Editing a minibinder against a bacterial nucleotidyltransferase domain protein

The target is a bacterial protein containing a polymerase beta nucleotidyltransferase domain. Its binding site spans helices, a strand and short loops, and mixes nonpolar and charged side chains with exposed backbone.

Target sequence: MRKHFTEAEKKHIRQVLHERLLQCEQVRFAYLFGSFTLEGSFEDIDVAVYVTQDTLQHTDALTLSFDLADTLEQVVGLPVDVVILNTAPLALQFEAARGEPLMARCWEELADFAEQVTLRWWDTEGLRYAAML

The starting binder, 69 residues long: MEERELSKEEEEFFKEFDKKVENAYKNGKLESFDVRNYEAFRDHYKLGTADDPDDAARFLERLLKKINQ

Predicted starting complex, target first:
């Protein structure tokens, strides 16, 4: 079900997500993206996280995404979908990097991610266009 | 989340840096993600949320390199 919230309510949701993600030691940085970041209604909240490699050695990305989604949903009271950026397809990484940073333990790390994903996206744009012809 | 009080020097620094970022974006030196990342960094710097004490300097130097190209 799509929901309509005031900007003040959305600001509160952002703050709650920010604070809870900072408590997740495995999370290096996170983005908010998707319809929540746009005007109008949204059905769920899309959050992208980049985690430590040690975390992925001990937990697969799918399990981690569900665990984090459940954690975030509990604190915001709304459906949350979580993407693990470490293993996500480039198109999804690029979509997330155009979103809103929610937190970062190292801002240079977040900046490097955004730049590298954007460069790889445009480096491969010619192939994607040619394949469509 | 604990906000920290900025010094007058820090406030002036960000006022001037904001102008540099805006001008650089208008002149095509920065991408839209650079601007969003800077704005988020600035807001979180005011909240005191960073793991690496030297990270702020490195992040801003990264932007300055793009701005001064």
């Amino acid at each position: 079900m799509r929901k309509h919230f005031t900007e003040a309510e959305k600001k509160h949701i952002r703050q709650v997500l920010h604070e809870r993600l900072l408590q997740c030691e495995q999370v290096r940085f996170a983005y908010l993206f998707g319809s929540f970041t746009l005007e109008g209604s949204f059905e769920d909240i899309d959050v992208a996280v980049y985690v430590t490699q040690d975390t992925l050695q001990h937990t697969d990305a799918l399990t981690l995404s569900f665990d984090l989604a459940d954690t975030l949903e509990q604190v915001v009271g709304l459906p949350v979908d979580v993407v693990i950026l470490n293993t996500a397809p480039l198109a999804l990484q690029f979509e997330a990097a155009r979103g809103e940073p929610l937190m970062a333990r190292c801002w240079e790390e977040l900046a490097d991610f955004a730049e590298q994903v954007t460069l790889r996206w445009w480096d491969t744009e010619g192939l994607r266009y040619a394949a469509m012809l | 989340m604990e906000e920290r009080e900025l010094s007058k020097e820090e406030e002036e620094f960000f006022k001037e840096f904001d102008k540099k970022v805006e001008n650089a974006y208008k002149n095509g030196k920065l991408e839209s993600f650079d601007v969003r990342n800077y704005e988020a960094f600035r807001d979180h710097y005011k909240l005191g949320t960073a793991d690496d004490p030297d990270d702020a300097a490195r992040f801003l130097e990264r932007l300055l390199k793009k701005i001064n190209q």

Every structure and binding outcome here comes from computational prediction, with nothing measured. Each step edits the working design, the best binder so far, and is compared with it. Residues numbered above 69 always belong to the target.

What happens to binding if we go with Phe41→Asn and Leu47→Val? It is predicted to weaken, so both edits are dropped. In the binder's second helix, Phe41 rests against target Trp107, while Leu47 has no lasting contact. The variant cannot be placed reliably. Losing an aromatic partner for the tryptophan is a plausible cause, though the edits are not separated.

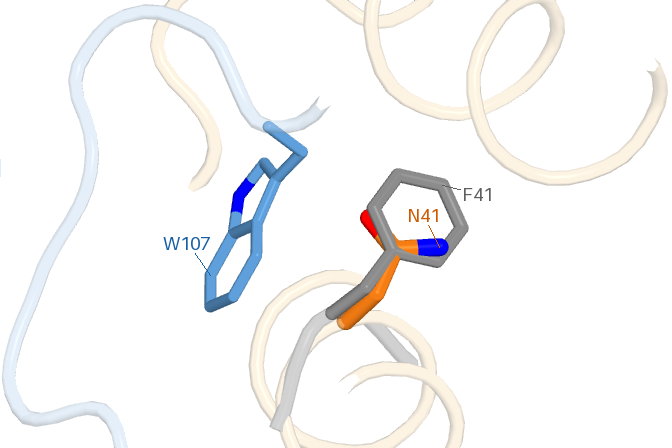
Phe41→Asn beside Trp107, with the old side chain gray, the new one orange and target residues blue. Throughout, dashed lines are the polar contacts of just the one model drawn; some don't hold up in repeat predictions, and the text doesn't count them.

Would Ala50→Ser likely compromise the binder's hold? Unlikely; the predicted hold stays about the same, and alanine remains. This loop residue has no steady contact, and serine only grazes target Arg105, while binder Thr49 slips off target His18.

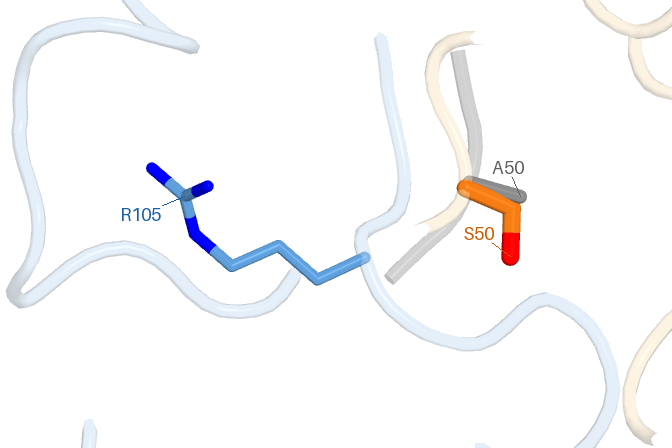
Ala50→Ser near target Arg105.

With Ala40→Met and Phe41→Leu, which way does binding move? Downward in the prediction, and neither is kept. Binder Ala40 nestles against target Pro101 and Trp107, next to Phe41. Methionine may crowd that space, or leucine may replace the ring poorly; no dependable arrangement emerges to tell which.

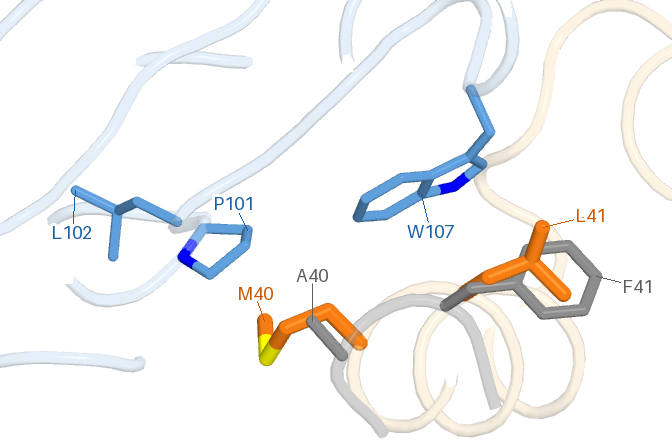
Ala40→Met and Phe41→Leu with target Pro101, Leu102 and Trp107.

Would Asn37→Leu with Asp55→Val leave the binder binding any differently? Yes, far more weakly by prediction, so both are discarded. Binder Asn37 touches target Leu110, and Asp55, in the third helix, hydrogen-bonds to the backbone of Trp107 and Glu108. Valine's side chain cannot make those bonds, but the variant's placement is uncertain and either edit could be responsible.

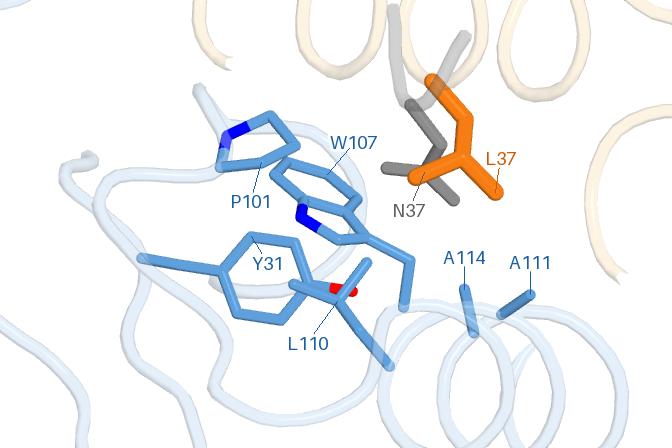
Asn37→Leu among target Pro101, Trp107, Leu110 and Ala111.

Does Ala40→Glu affect how the binder binds? It seems to: predicted binding weakens, and alanine stays. The complex is no longer well defined. A long, charged side chain probably fits poorly where a methyl group meets the rings of Pro101 and Trp107.

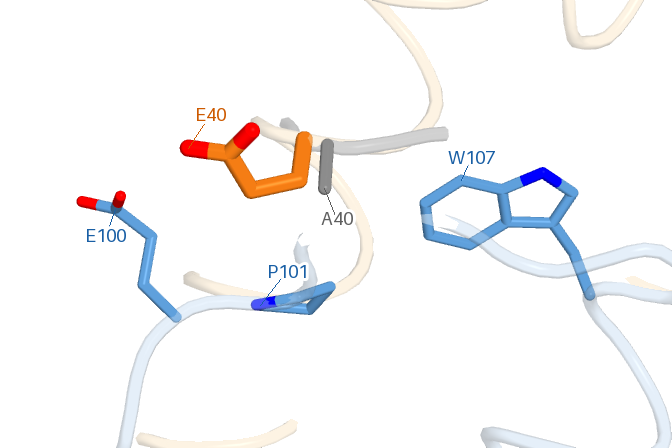
Ala40→Glu with target Glu100, Pro101 and Trp107.

What happens if we go with Arg36→Leu? Predicted binding improves greatly, and the edit enters the working design. From the second helix, arginine lies along target Arg98 and hydrogen-bonds to the backbone of Arg98 and Gly99; leucine merely brushes these and Pro101. Binder His44 also gains contact with Leu102 and loses its hydrogen bond to target His18. The contacts do not explain so large a gain, though avoiding a partly buried charge beside Arg98 may help.

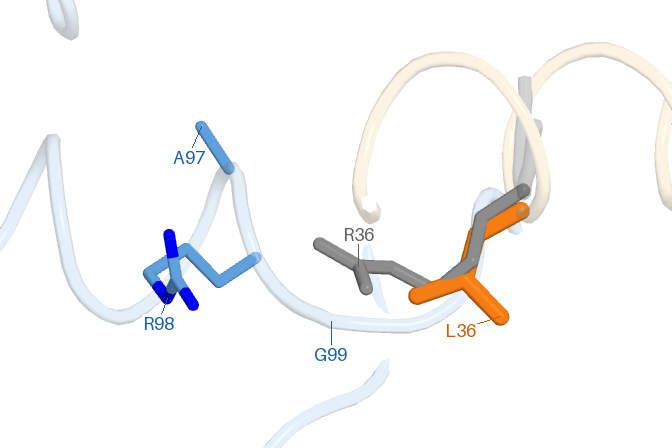
Arg36→Leu near target Ala97, Arg98 and Gly99.

Would Asp34→Glu with Asn37→Pro likely compromise the hold? Unlikely; the modelled hold tightens, and both are carried forward. Binder position 34 makes no steady contact either way. Proline keeps the contact with Leu110 and adds Pro101, while binder Glu31 reaches Trp122. A compact ring plausibly suits this nonpolar patch, although its contribution is not isolated.

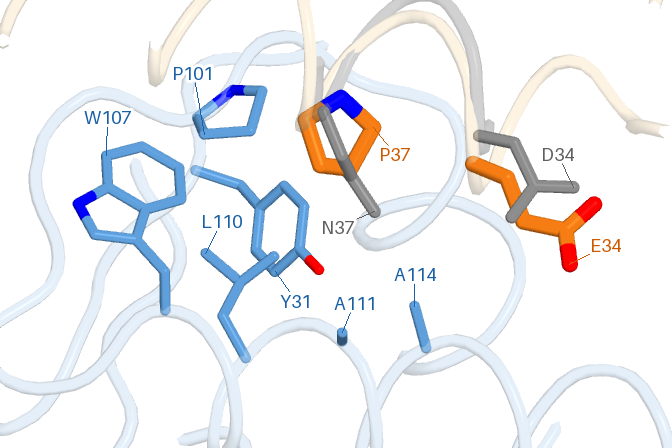
Asn37→Pro and Asp34→Glu with target Pro101, Trp107 and Leu110.

For Met1→Arg with Phe59→Ala, what is the direction of any change? Steeply downward in predicted binding, so neither survives. Binder Met1 touches target Glu19 and makes backbone hydrogen bonds with it and target Gln15. Phe59, in the binder's third helix, covers Trp107 and Ala111. Removing that ring could leave a hollow, but without a trustworthy placement the arginine also remains suspect.

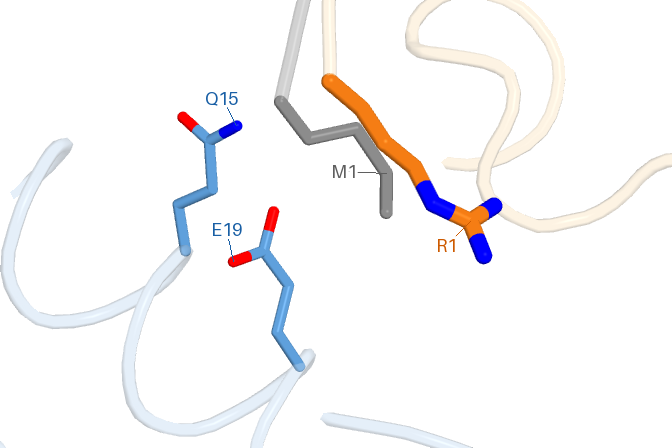
Met1→Arg beside target Gln15 and Glu19.

Would Phe17→Met with His44→Gln make the binder bind any differently? Yes, more strongly in the prediction, and both join the working design. Position 17, in the binder's first helix, has no steady target contact before or after. Gln44 keeps histidine's contacts with target His18 and Trp107, and trades packing against Leu102 for a hydrogen bond to its backbone. An amide suits an exposed strand edge, which may explain the gain, though Met17 could contribute indirectly.

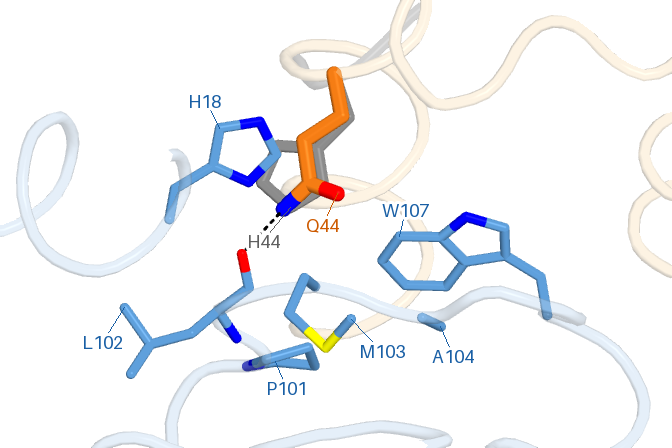
His44→Gln with target His18, Leu102, Ala104 and Trp107.

Does Pro37→Leu affect binding? It seems to: predicted binding weakens sharply, so proline stays. Leucine keeps Leu110 and reaches Trp107 and Ala111, but leaves Pro101. Binder Glu31 loses Trp122, binder Phe33 loses Glu115, and Gln44 moves its hydrogen bond from Leu102 to Ala104. The larger side chain appears to shift the helix, buying new contacts at the expense of existing ones.

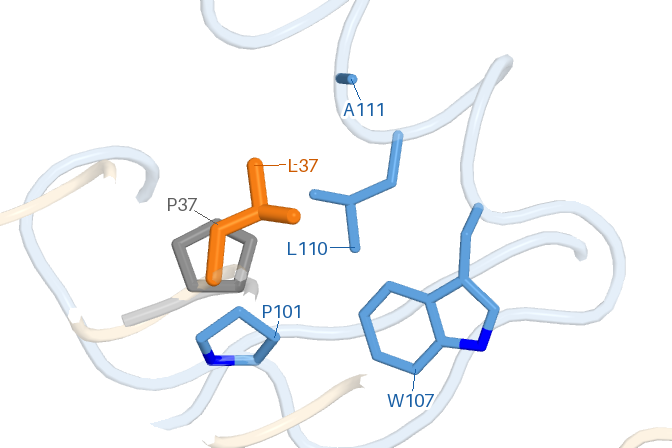
Pro37→Leu among target Pro101, Trp107, Leu110 and Ala111.

What happens with Asp55→Ser and Arg62→Lys? Computed binding gets much weaker, and both are rejected. Serine preserves the backbone hydrogen bonds but lacks aspartate's charge and its packing against Trp107. Binder Arg62 lies against Ala111 and forms salt bridges with Asp112 and Glu115; lysine pairs with Glu108 and Asp112 instead. Either loss may matter, so keeping hydrogen bonds and a positive charge is apparently not enough.

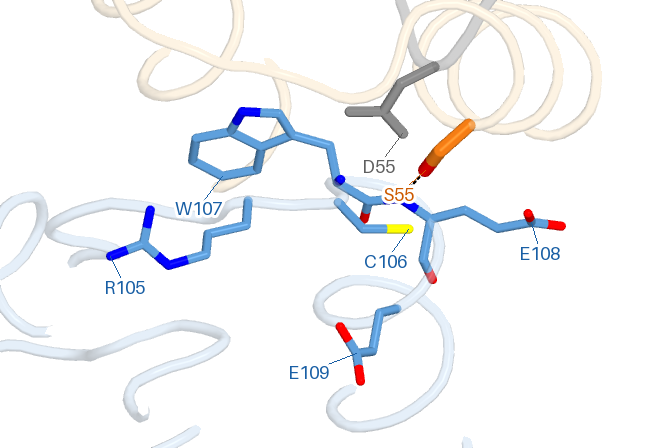
Asp55→Ser beside target Cys106, Trp107 and Glu108.

Would Phe41→Ala with Phe59→Ala likely compromise the hold? Yes, severely in the prediction, so both phenylalanines remain. Each touches target Trp107, and without them the binder finds no convincing position. Two methyl groups presumably cannot replace the nonpolar surface around that tryptophan.

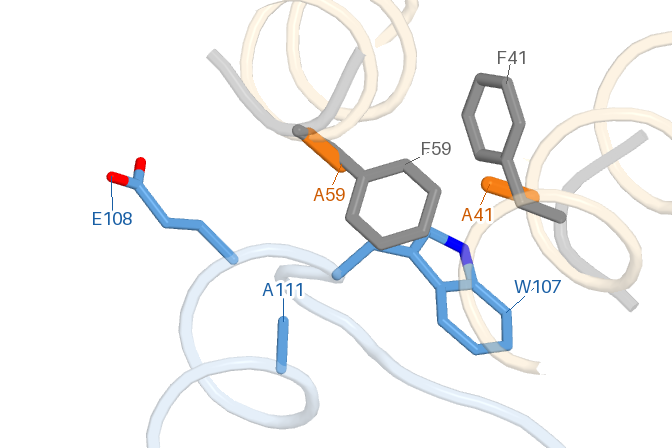
Phe41→Ala and Phe59→Ala with target Trp107, Glu108 and Ala111.

For Ala50→Gly, which way does binding go? Downward: predicted binding deteriorates, and alanine is retained. In the current working design, Ala50 touches Trp107. Glycine loses that contact, and binder Gln44 switches from Leu102 to Ala104. The missing methyl group, a looser loop, or both could account for this.

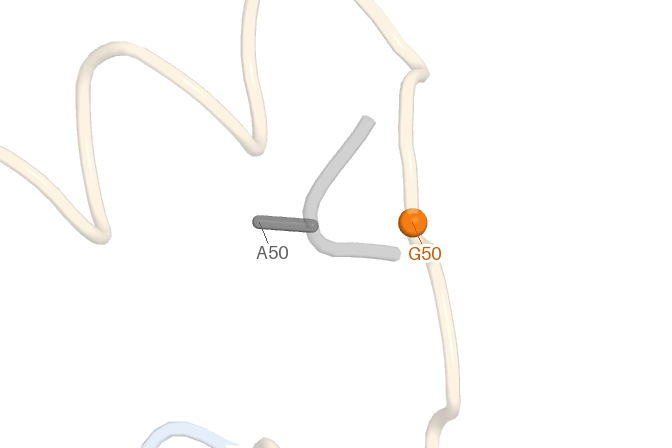
Ala50→Gly, with the old binder laid onto the new pose and no target residue close enough to draw.

Would Arg58→Glu leave the binder binding any differently? Yes, it is expected to bind far more weakly, so arginine stays. This third-helix residue forms a salt bridge with target Glu108, which glutamate scarcely reaches. Attraction likely turns to repulsion, and a new bridge from binder Arg62 to Glu108 does not make up for it.

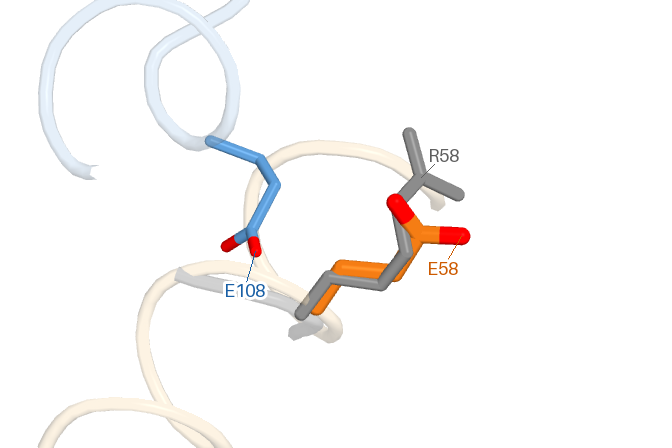
Arg58→Glu opposite target Glu108.

Do Asp55→Asn and Arg62→Gln affect binding? They seem to: modelled binding falls greatly, and both are dropped. Asparagine still touches Cys106 but loses the backbone hydrogen bonds, while glutamine gives up the salt bridges to Asp112 and Glu115 and hydrogen-bonds to Glu108. Binder Glu34 also approaches the like-charged Glu115. Neutral amides appear to be poor substitutes here, though their shares of the loss are unknown.

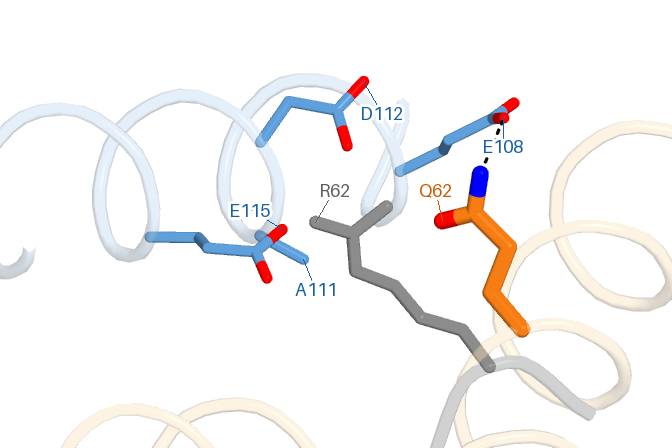
Arg62→Gln with target Glu108, Ala111, Asp112 and Glu115.

What happens if we go with Pro37→Phe and Leu47→Arg? Predicted binding gets much weaker, and neither is adopted. Phenylalanine adds target Tyr31 and Ala114 to proline's contacts. Arginine settles against target Gln15 and His18, which leucine only skims, and hydrogen-bonds to the former. However, binder Glu31 loses Trp122, binder Phe33 loses Ala114, and Met1 stops resting against target Glu19. Bulk at position 37 may again disturb the fit, though arginine could share the blame.

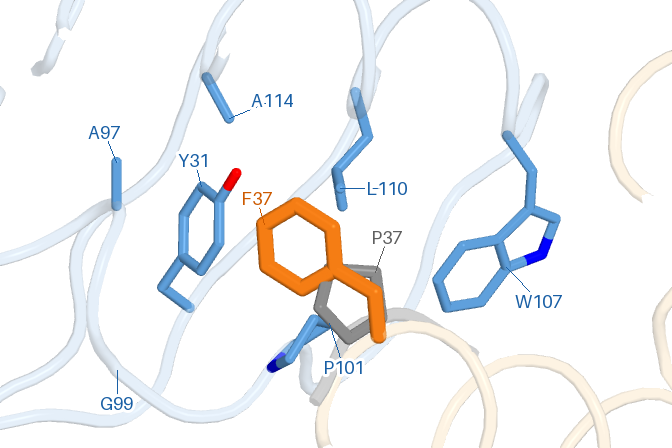
Pro37→Phe among target Tyr31, Pro101, Leu110 and Ala114.

Would Asp55→Tyr likely compromise the hold? Yes, the predicted loss is large, and aspartate stays. Tyrosine touches only Cys106, forfeiting the hydrogen bonds to Trp107 and Glu108, and binder Ala50 comes away from Trp107. This lone edit suggests that a small carboxylate suits the exposed backbone much better than a bulky ring.

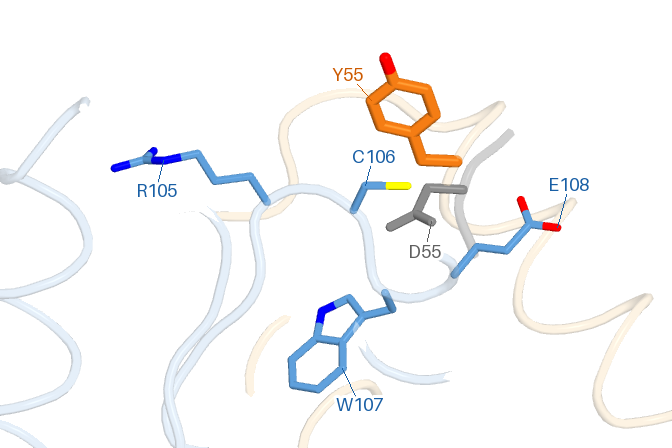
Asp55→Tyr beside target Arg105, Cys106, Trp107 and Glu108.

For Thr49→Ile with Arg62→Gln, in which direction does binding change? Far downward by prediction, so both are set aside. In the binder's loop, isoleucine touches target His18 and Leu22 but cannot keep threonine's hydrogen bond to that histidine. Glutamine makes only glancing contact with Glu108. The lost salt bridges to Asp112 and Glu115 are a likely cause, though not an isolated one.

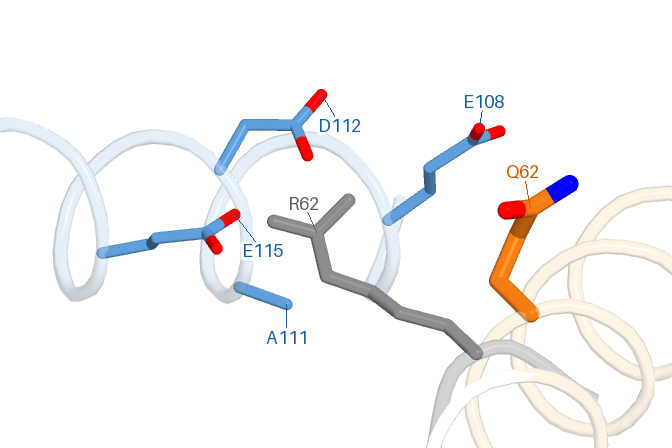
Arg62→Gln near target Glu108, Asp112 and Glu115.

The best design carries Phe17→Met, Asp34→Glu, Arg36→Leu, Asn37→Pro and His44→Gln. Its interface is confidently modelled, and it is predicted to bind far better than the starting binder.

Final sequence: MEERELSKEEEEFFKEMDKKVENAYKNGKLESFEVLPYEAFRDQYKLGTADDPDDAARFLERLLKKINQ

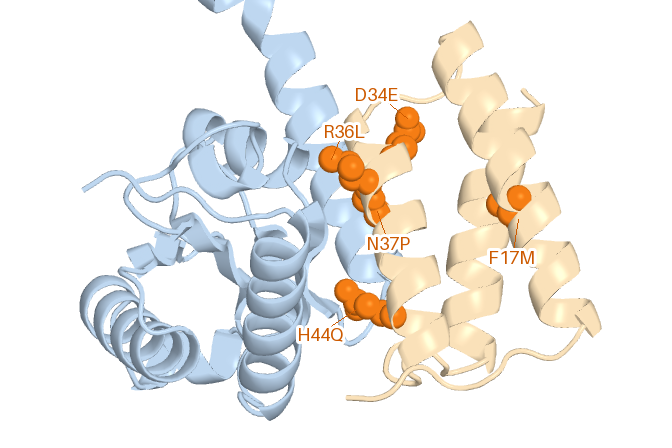
The whole final complex, with the target pale blue, the binder pale orange and side chains that differ from the start as orange spheres.

The predictions favor a close nonpolar enclosure of target Trp107, with aromatic rings at binder positions 41 and 59 and small alanines at 40 and 50. Along the binder's second helix, they prefer leucine over arginine at 36, the clearest single gain, together with compact proline at 37 and, less certainly, glutamine at 44 bonded to the Leu102 backbone. Binder Phe33 and Glu31 extend the interface toward Thr118 and Trp122, but go unedited.

On the third helix, the predictions favor aspartate at 55 against the backbone of Trp107 and Glu108, and arginines at 58 and 62 facing acidic Glu108, Asp112 and Glu115, although 62 is never edited alone. They disfavor bulk at 37 or 55, a long charged side chain at 40, glycine at 50, negative charge at 58 and removal of the aromatic rings. Added contacts offer no predicted benefit in the variants that also unsettle this surrounding fit.